# Changing a nanobody against ribosomal protein uS9

The target is small ribosomal subunit protein uS9 from Mesoplasma florum: MAEKVIYRGTGRRKTSVAQVILTPGKGNIIVNGVPALEFFPYPTLVQDLEQPLVATGTEKDFDITVTVKGGGFTGQAGATRLGIARALLVASEDYRKGLRAVGLLTRDARIKERKKYGLRGARRAPQYSKR

The starting nanobody, numbered sequentially along its chain: QVQLQESGGGLVQAGGSLRLSCAASGRTISTYHMAWFRQTPGKEREFVAAIFGSDGSTLYADSVKGRLTISRGNAKNTVSLQMNVLKPDDTAVYYCAASLRGGFGGSRYWGQGTQVTVSS

Structure prediction before any mutation:
């Protein structure tokens, strides 16, 4: 029974699925084998997925390994955010109140202003274009 | 190393306002995620608000939305929490926190706290 401590969570956003593993550590975030800042083309996407860690004050407590597939980078970041939040709940139920208070336990957490322009007719949603 | 010092706490009547400030020294915090937490005796620290380093976007606990506003100070290396329409339930020690973005061996720094007391 004494084995390495891991906490798992799965998140989904649109067609993206993220499988998240937390282990005790120092705050490294690896997505599909590379650092999160190298995987995602915009730092705001990494900021998006870090929200559960900021809300719980756990930025330095875990190393995080994410396997993400499907969809674009925005969906993948959202799926990862949810997966991290769910994995944190596995680590401790004490995080639930903080995560619920900011809406990070639902699939439609509120980081979104970019989608507003993509809903006008036949236009595609912007997907990490430079701003 | 980053050192954080809160100020602006005090006693205020319900419905009143306070502005908390957090001054950072040691390093420039413009790219840090900054947050406020609060704690009442016998309870765990509770997230209040955050302002993110990359684009200045904000995150608020539902219990404080519309009443509290987090912002960065201009060239003063500070973060502020404007607190309006205060309620007795807002009574707590308020802590400023700073963390590096980007996940490269995360660090979180805490201030010493400032007491806010809201009387009915």
């Amino acid at each position: 029974m004494a084995e390495k401590v891991i906490y798992r969570g799965t998140g989904r956003r649109k067609t993206s699925v993220a499988q998240v593993i937390l282990t005790p550590g120092k705050g490294n975030i690896i997505v599909n084998g590379v650092p999160a800042l190298e995987f995602f083309p915009y730092p705001t996407l990494v900021q998006d997925l870090e929200q559960p860690l900021v809300a719980t004050g756990t930025e330095k407590d875990f190393d995080i390994t994410v396997t993400v597939k499907g969809g674009g980078f925005t969906g993948q970041a959202g799926a990862t955010r949810l997966g991290i939040a769910r994995a944190l709940l596995v680590a401790s139920e004490d995080y639930r109140k903080g995560l619920r208070a900011v809406g990070l336990l639902t699939r439609d957490a509120r980081i979104k202003e970019r989608k507003k322009y993509g809903l006008r007719g036949a236009r595609r949603a912007p997907q990490y274009s430079k701003r | 190393q980053v050192q954080l010092q809160e100020s602006g706490g005090g006693l205020v009547q319900a419905g009143g306002s306070l502005r908390l400030s957090c001054a950072a020294s040691g390093r420039t915090i413009s790219t840090y995620h900054m947050a406020w937490f609060r704690q009442t005796p016998g309870k765990e620290r509770e997230f209040v608000a955050a302002i993110f380093g990359s684009d200045g976007s904000t995150l608020y606990a539902d219990s404080v939305k519309g009443r509290l506003t987090i912002s960065r100070g201009n060239a003063k290396n500070t973060v502020s929490l404007q607190m309006n329409v205060l309620k007795p339930d807002d009574t707590a020690v308020y802590y400023c926190a700073a963390s590096l973005r980007g996940g490269f061996g995360g660090s979180r720094y805490w201030g010493q706290g400032t007491q806010v007391t809201v009387s009915s």

Every structure and outcome here is a computer prediction, not a laboratory measurement.

## Trial 1: glycine 103 to leucine

The binder's Gly103, in CDR3, hydrogen-bonds through its backbone to the target's Glu50. The leucine variant is predicted to bind far less strongly, so the starting design remains the template. No reliable pose emerges; the loop may lack room for a side chain here.

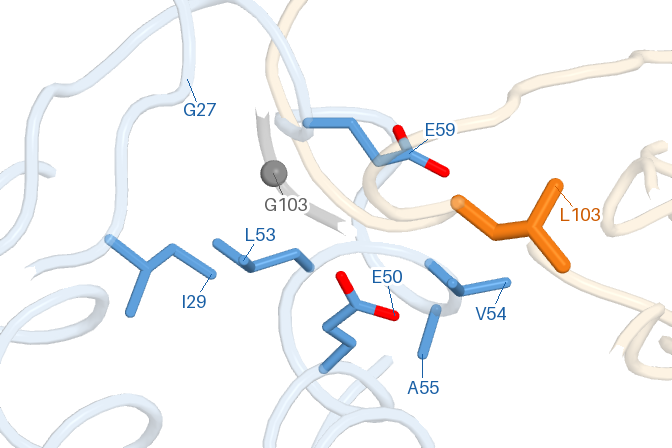
Glycine 103 to leucine, overlaid on the template's pose near Glu50 and Val54, with the old residue gray, the new orange and target residues blue. Here and below, any dashes link polar atoms that lie close in one sampled model; a bond that most other predictions lack is treated as absent in the text.

## Trial 2: phenylalanine 52 to histidine

Phe52, in CDR2, rests against the target's Gln47, Gln51 and Val54. With histidine in place, predicted binding is much looser, and the template stands. The variant's placement is uncertain, but a smaller, more polar ring plausibly covers this helical surface poorly.

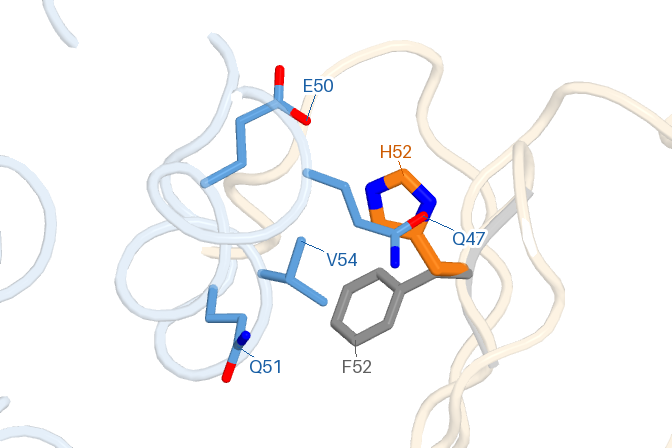
Phenylalanine 52 to histidine, overlaid on the template's pose beside target Gln47, Gln51 and Val54.

## Trial 3: phenylalanine 52 to asparagine

A small amide now replaces the ring lying on the target's Gln47, Gln51 and Val54. Predicted binding is greatly diminished, and Phe52 stays. The model settles on no pose, perhaps again for want of nonpolar surface.

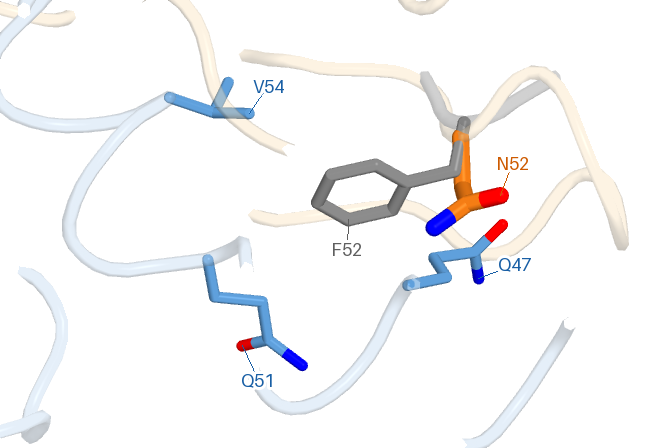
Phenylalanine 52 to asparagine, overlaid on the template's pose near target Gln47, Gln51 and Val54.

## Trial 4: glycine 105 to lysine

The backbone of Gly105, in CDR3, hydrogen-bonds to the target's Asn28. For the lysine variant, expected binding strength shrinks sharply, and the change is dropped. No dependable arrangement appears; a side chain may restrict the loop's shape.

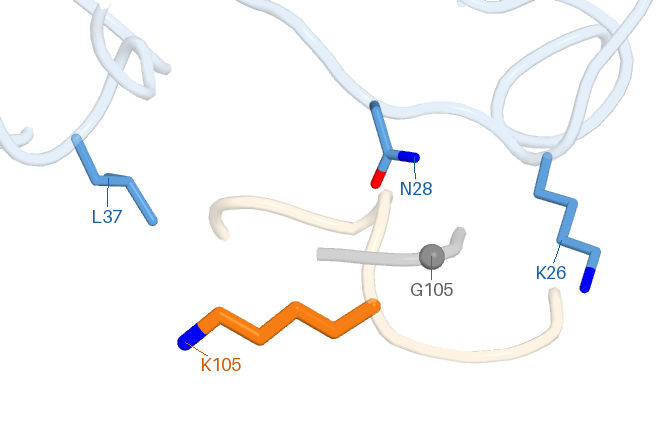
Glycine 105 to lysine, with target Lys26, Asn28 and Leu37.

## Trial 5: phenylalanine 52 to aspartate

This change puts a negative charge where Phe52 meets the target's Gln47, Gln51 and Val54. The variant is expected to bind less strongly and is set aside. Its pose is unresolved, leaving the milder loss unexplained, but all three polar replacements suggest a need for hydrophobic packing.

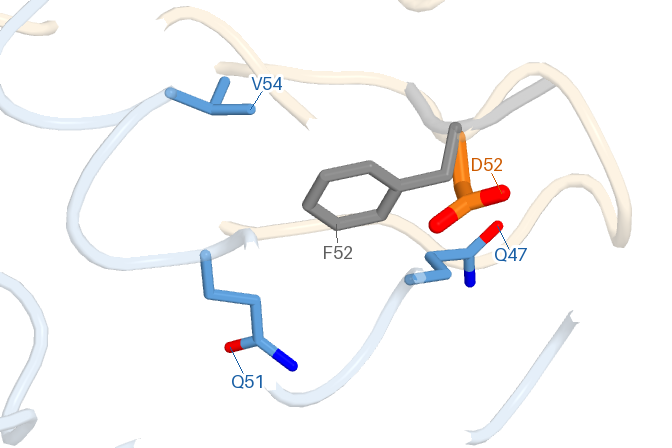
Phenylalanine 52 to aspartate, overlaid on the template's pose by target Gln47, Gln51 and Val54.

## Trial 6: arginine 101 to lysine

Arg101, in CDR3, only grazes the target's Leu37, Pro43 and Glu50. With lysine there, the binder is predicted to hold far more loosely, so arginine stays. The variant cannot be placed confidently, and such faint contacts do not explain the loss.

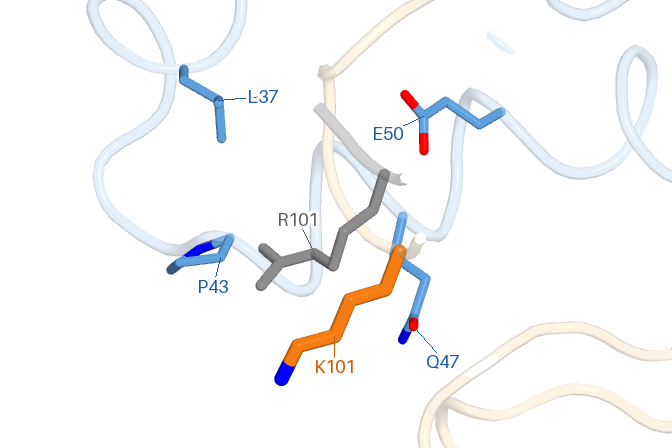
Arginine 101 to lysine, with target Leu37, Pro43, Gln47 and Glu50.

## Trial 7: glycine 103 to phenylalanine

An aromatic residue replaces the glycine whose backbone bonds to the target's Glu50. Modelled binding is severely diminished, and the template is unchanged. As with leucine, no clear pose forms, suggesting that bulk fits badly here.

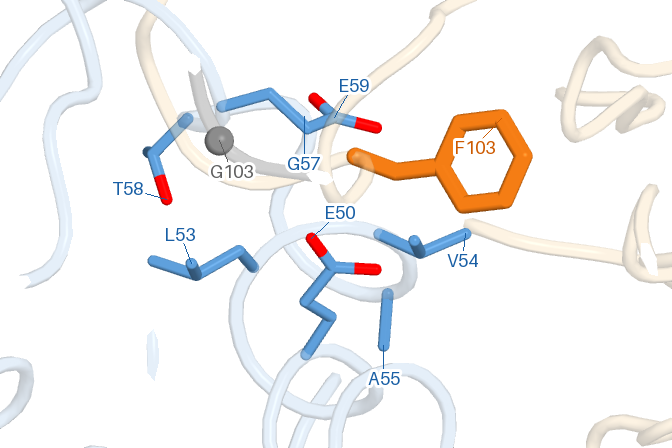
Glycine 103 to phenylalanine, overlaid on the template's pose near target Glu50, Val54 and Glu59.

## Trial 8: aspartate 55 to asparagine

Asp55, in CDR2, touches the target's Thr44 and hydrogen-bonds to Gln47. Predicted binding strength falls steeply with asparagine, which is discarded. The pose is uncertain; since the two residues are similar in size, the carboxylate itself may matter.

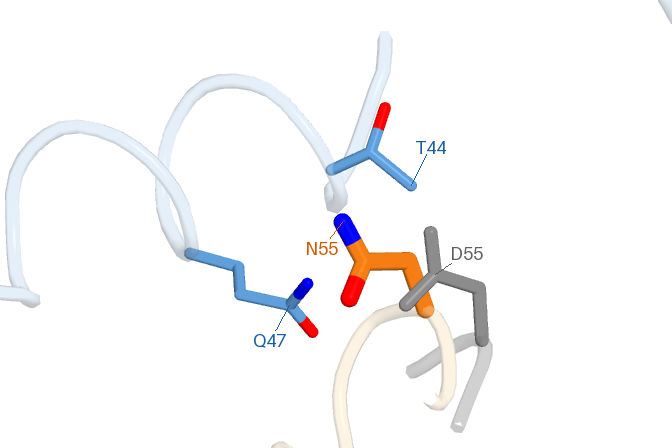
Aspartate 55 to asparagine, overlaid on the template's pose beside target Thr44 and Gln47.

## Trial 9: leucine 100 to aspartate

Leu100, in CDR3, has no lasting contact with the target. The aspartate variant is predicted to bind more strongly and becomes the template.

Asp100 forms a backbone hydrogen bond to the target's Lys60, and the binder's Phe37 gains contact with target Thr56. Meanwhile, Gly105 and Gly106 lose their bonds to target Asn28 and Lys26. No salt bridge appears, so the benefit may come from the loop resettling.

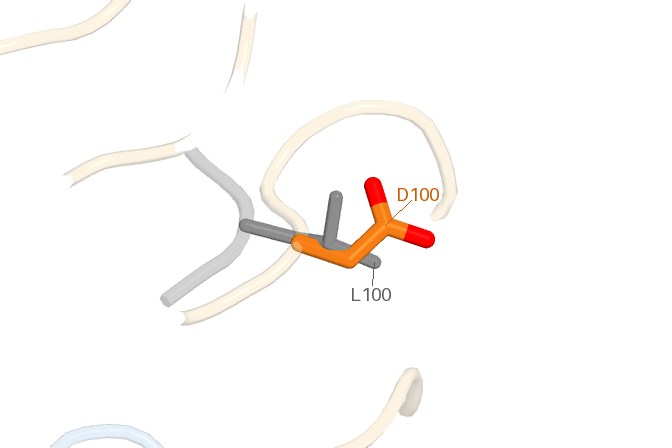
Leucine 100 to aspartate, with no target residue close enough to be drawn.

## Trial 10: serine 54 to phenylalanine

The binder's Ser54, in CDR2, hydrogen-bonds to the target's Gln47 through both backbone and side chain. With phenylalanine in place, predicted binding is tighter, and this variant becomes the template, retaining Asp100.

Phe54 keeps the backbone bond and lies against the target's Leu37, Pro43 and Gln47. Covering that largely nonpolar patch likely outweighs losing the hydroxyl's bond.

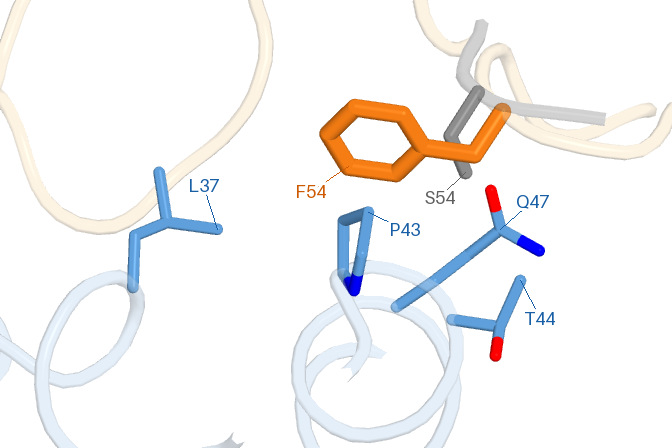
Serine 54 to phenylalanine, with target Leu37, Pro43, Thr44 and Gln47.

## Trial 11: aspartate 55 to histidine

Asp55 still sits against the target's Thr44 and bonds to Gln47. With histidine, expected binding is greatly diminished, so aspartate stays. No trustworthy pose results. Like asparagine, histidine removes the negative charge, again hinting that the carboxylate matters.

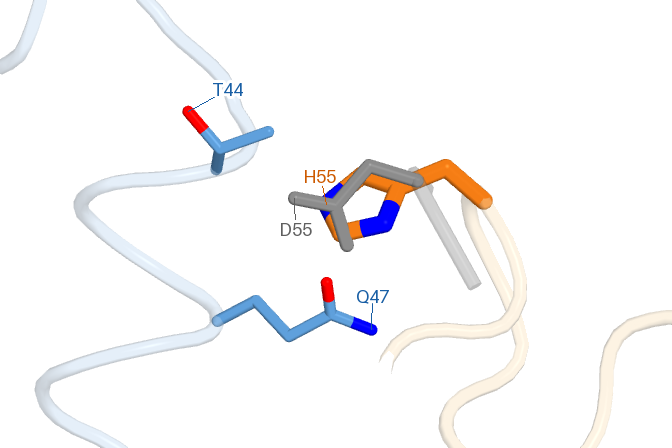
Aspartate 55 to histidine, with target Thr44 and Gln47.

## Trial 12: serine 99 to glycine

Ser99, in CDR3, hydrogen-bonds to the target's Glu59. For the glycine variant, computed binding strength shrinks sharply, and the template is kept.

Gly99 makes no persistent contact. The binder's His33 switches its hydrogen bond from target Glu50 to Glu59 and gains contact with Val54. That rearrangement apparently cannot replace the serine's anchoring, and glycine may also loosen the loop.

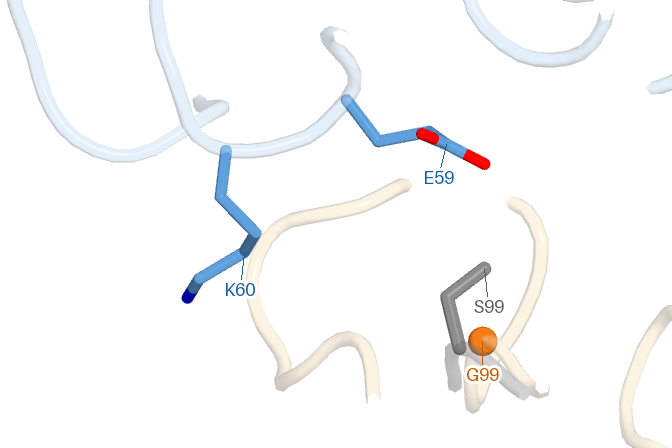
Serine 99 to glycine, with target Glu59 and Lys60.

## Trial 13: glycine 105 to histidine

In the current template, Gly105's backbone hydrogen-bonds to the target's Lys60. The histidine variant is expected to bind less strongly and is not kept. His105 merely brushes Lys60, without the bond. Together with the lysine result, this suggests the loop benefits from glycine's flexibility.

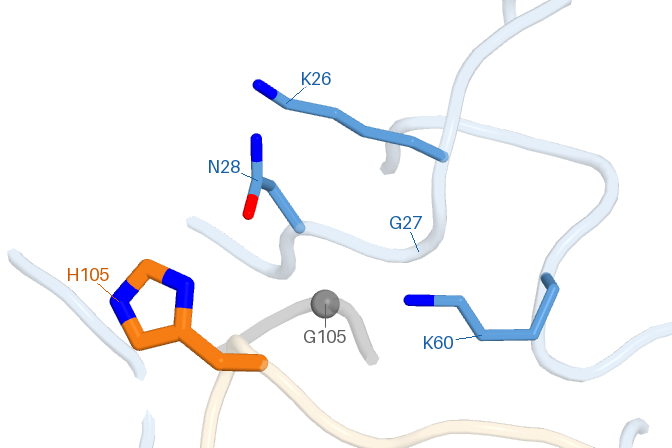
Glycine 105 to histidine, with target Lys26, Gly27, Asn28 and Lys60.

## Trial 14: leucine 59 to tyrosine

Leu59, in CDR2, nestles against the target's Gln51 and Val102. With tyrosine there, predicted binding is far looser, so leucine remains. The model finds no convincing placement; the larger, rigid ring may crowd this spot.

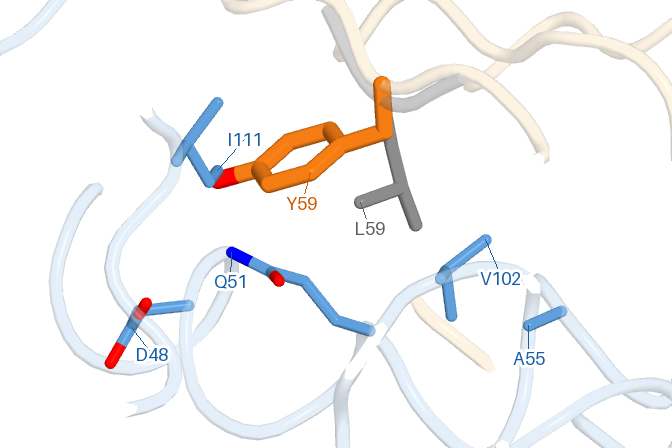
Leucine 59 to tyrosine, overlaid on the template's pose near target Gln51, Ala55 and Val102.

## Trial 15: phenylalanine 104 to threonine

Phe104, in CDR3, leans on the target's Leu37. With threonine, predicted binding is greatly enhanced, and the change is kept.

Thr104 gives up Leu37 and makes a backbone hydrogen bond to the target's Lys60. The binder's Gly106 regains its backbone bond with target Lys26, and His33 adds packing against target Glu50 and Val54. The smaller residue may let CDR3 seat better, while Phe54 still covers Leu37.

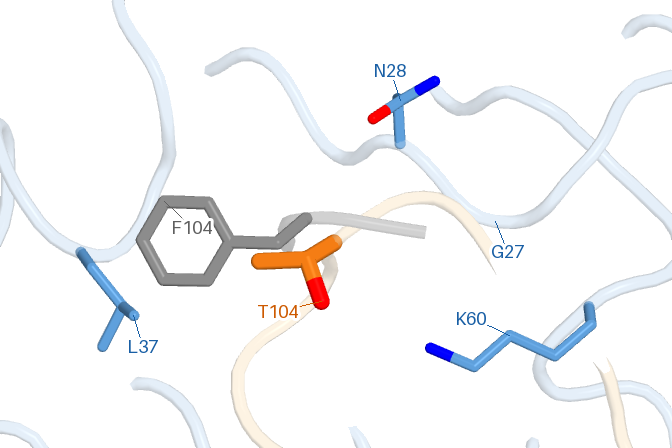
Phenylalanine 104 to threonine, with target Gly27, Asn28, Leu37 and Lys60.

## The resulting design

The best design combines leucine 100 to aspartate, serine 54 to phenylalanine and phenylalanine 104 to threonine. It has a confidently modelled interface and is predicted to bind far more strongly than the start.

Its sequence: QVQLQESGGGLVQAGGSLRLSCAASGRTISTYHMAWFRQTPGKEREFVAAIFGFDGSTLYADSVKGRLTISRGNAKNTVSLQMNVLKPDDTAVYYCAASDRGGTGGSRYWGQGTQVTVSS

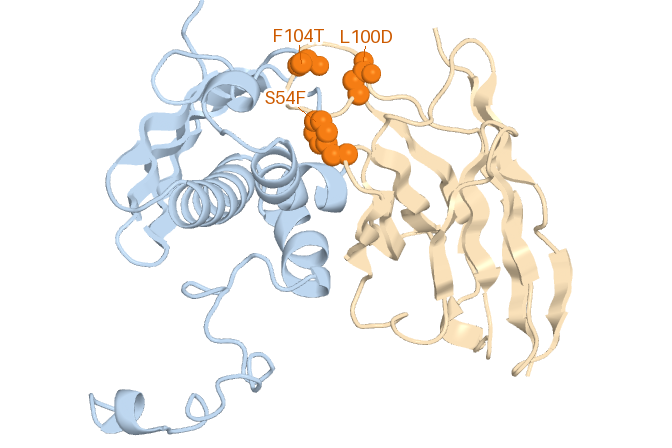
The final complex, with the target pale blue, the binder pale orange and the changed side chains as orange spheres.

## What this target wants

In CDR2, the predictions favor hydrophobic cover: Phe52 over the target's Gln47, Gln51 and Val54, Phe54 over Leu37 and Pro43, and Leu59 against Val102. Beside them, Asp55 offers a carboxylate to target Gln47. The binder's His33 and framework Phe37 and Phe47 also pack around target Val54 and Ala55, though no trial changes them.

In CDR3, the predictions favor small or polar residues that let the backbone hydrogen-bond: Asp100 and Thr104 to the target's Lys60, Gly103 to Ile29 and Glu50, and Gly105 to Asn28. Ser99 is preferred for its bond to target Glu59, and Arg101 for reasons the contacts leave open.

They disfavor polar replacements at binder position 52, loss of the carboxylate at 55, tyrosine at 59, glycine at 99, lysine at 101 and bulky side chains at 103 or 105.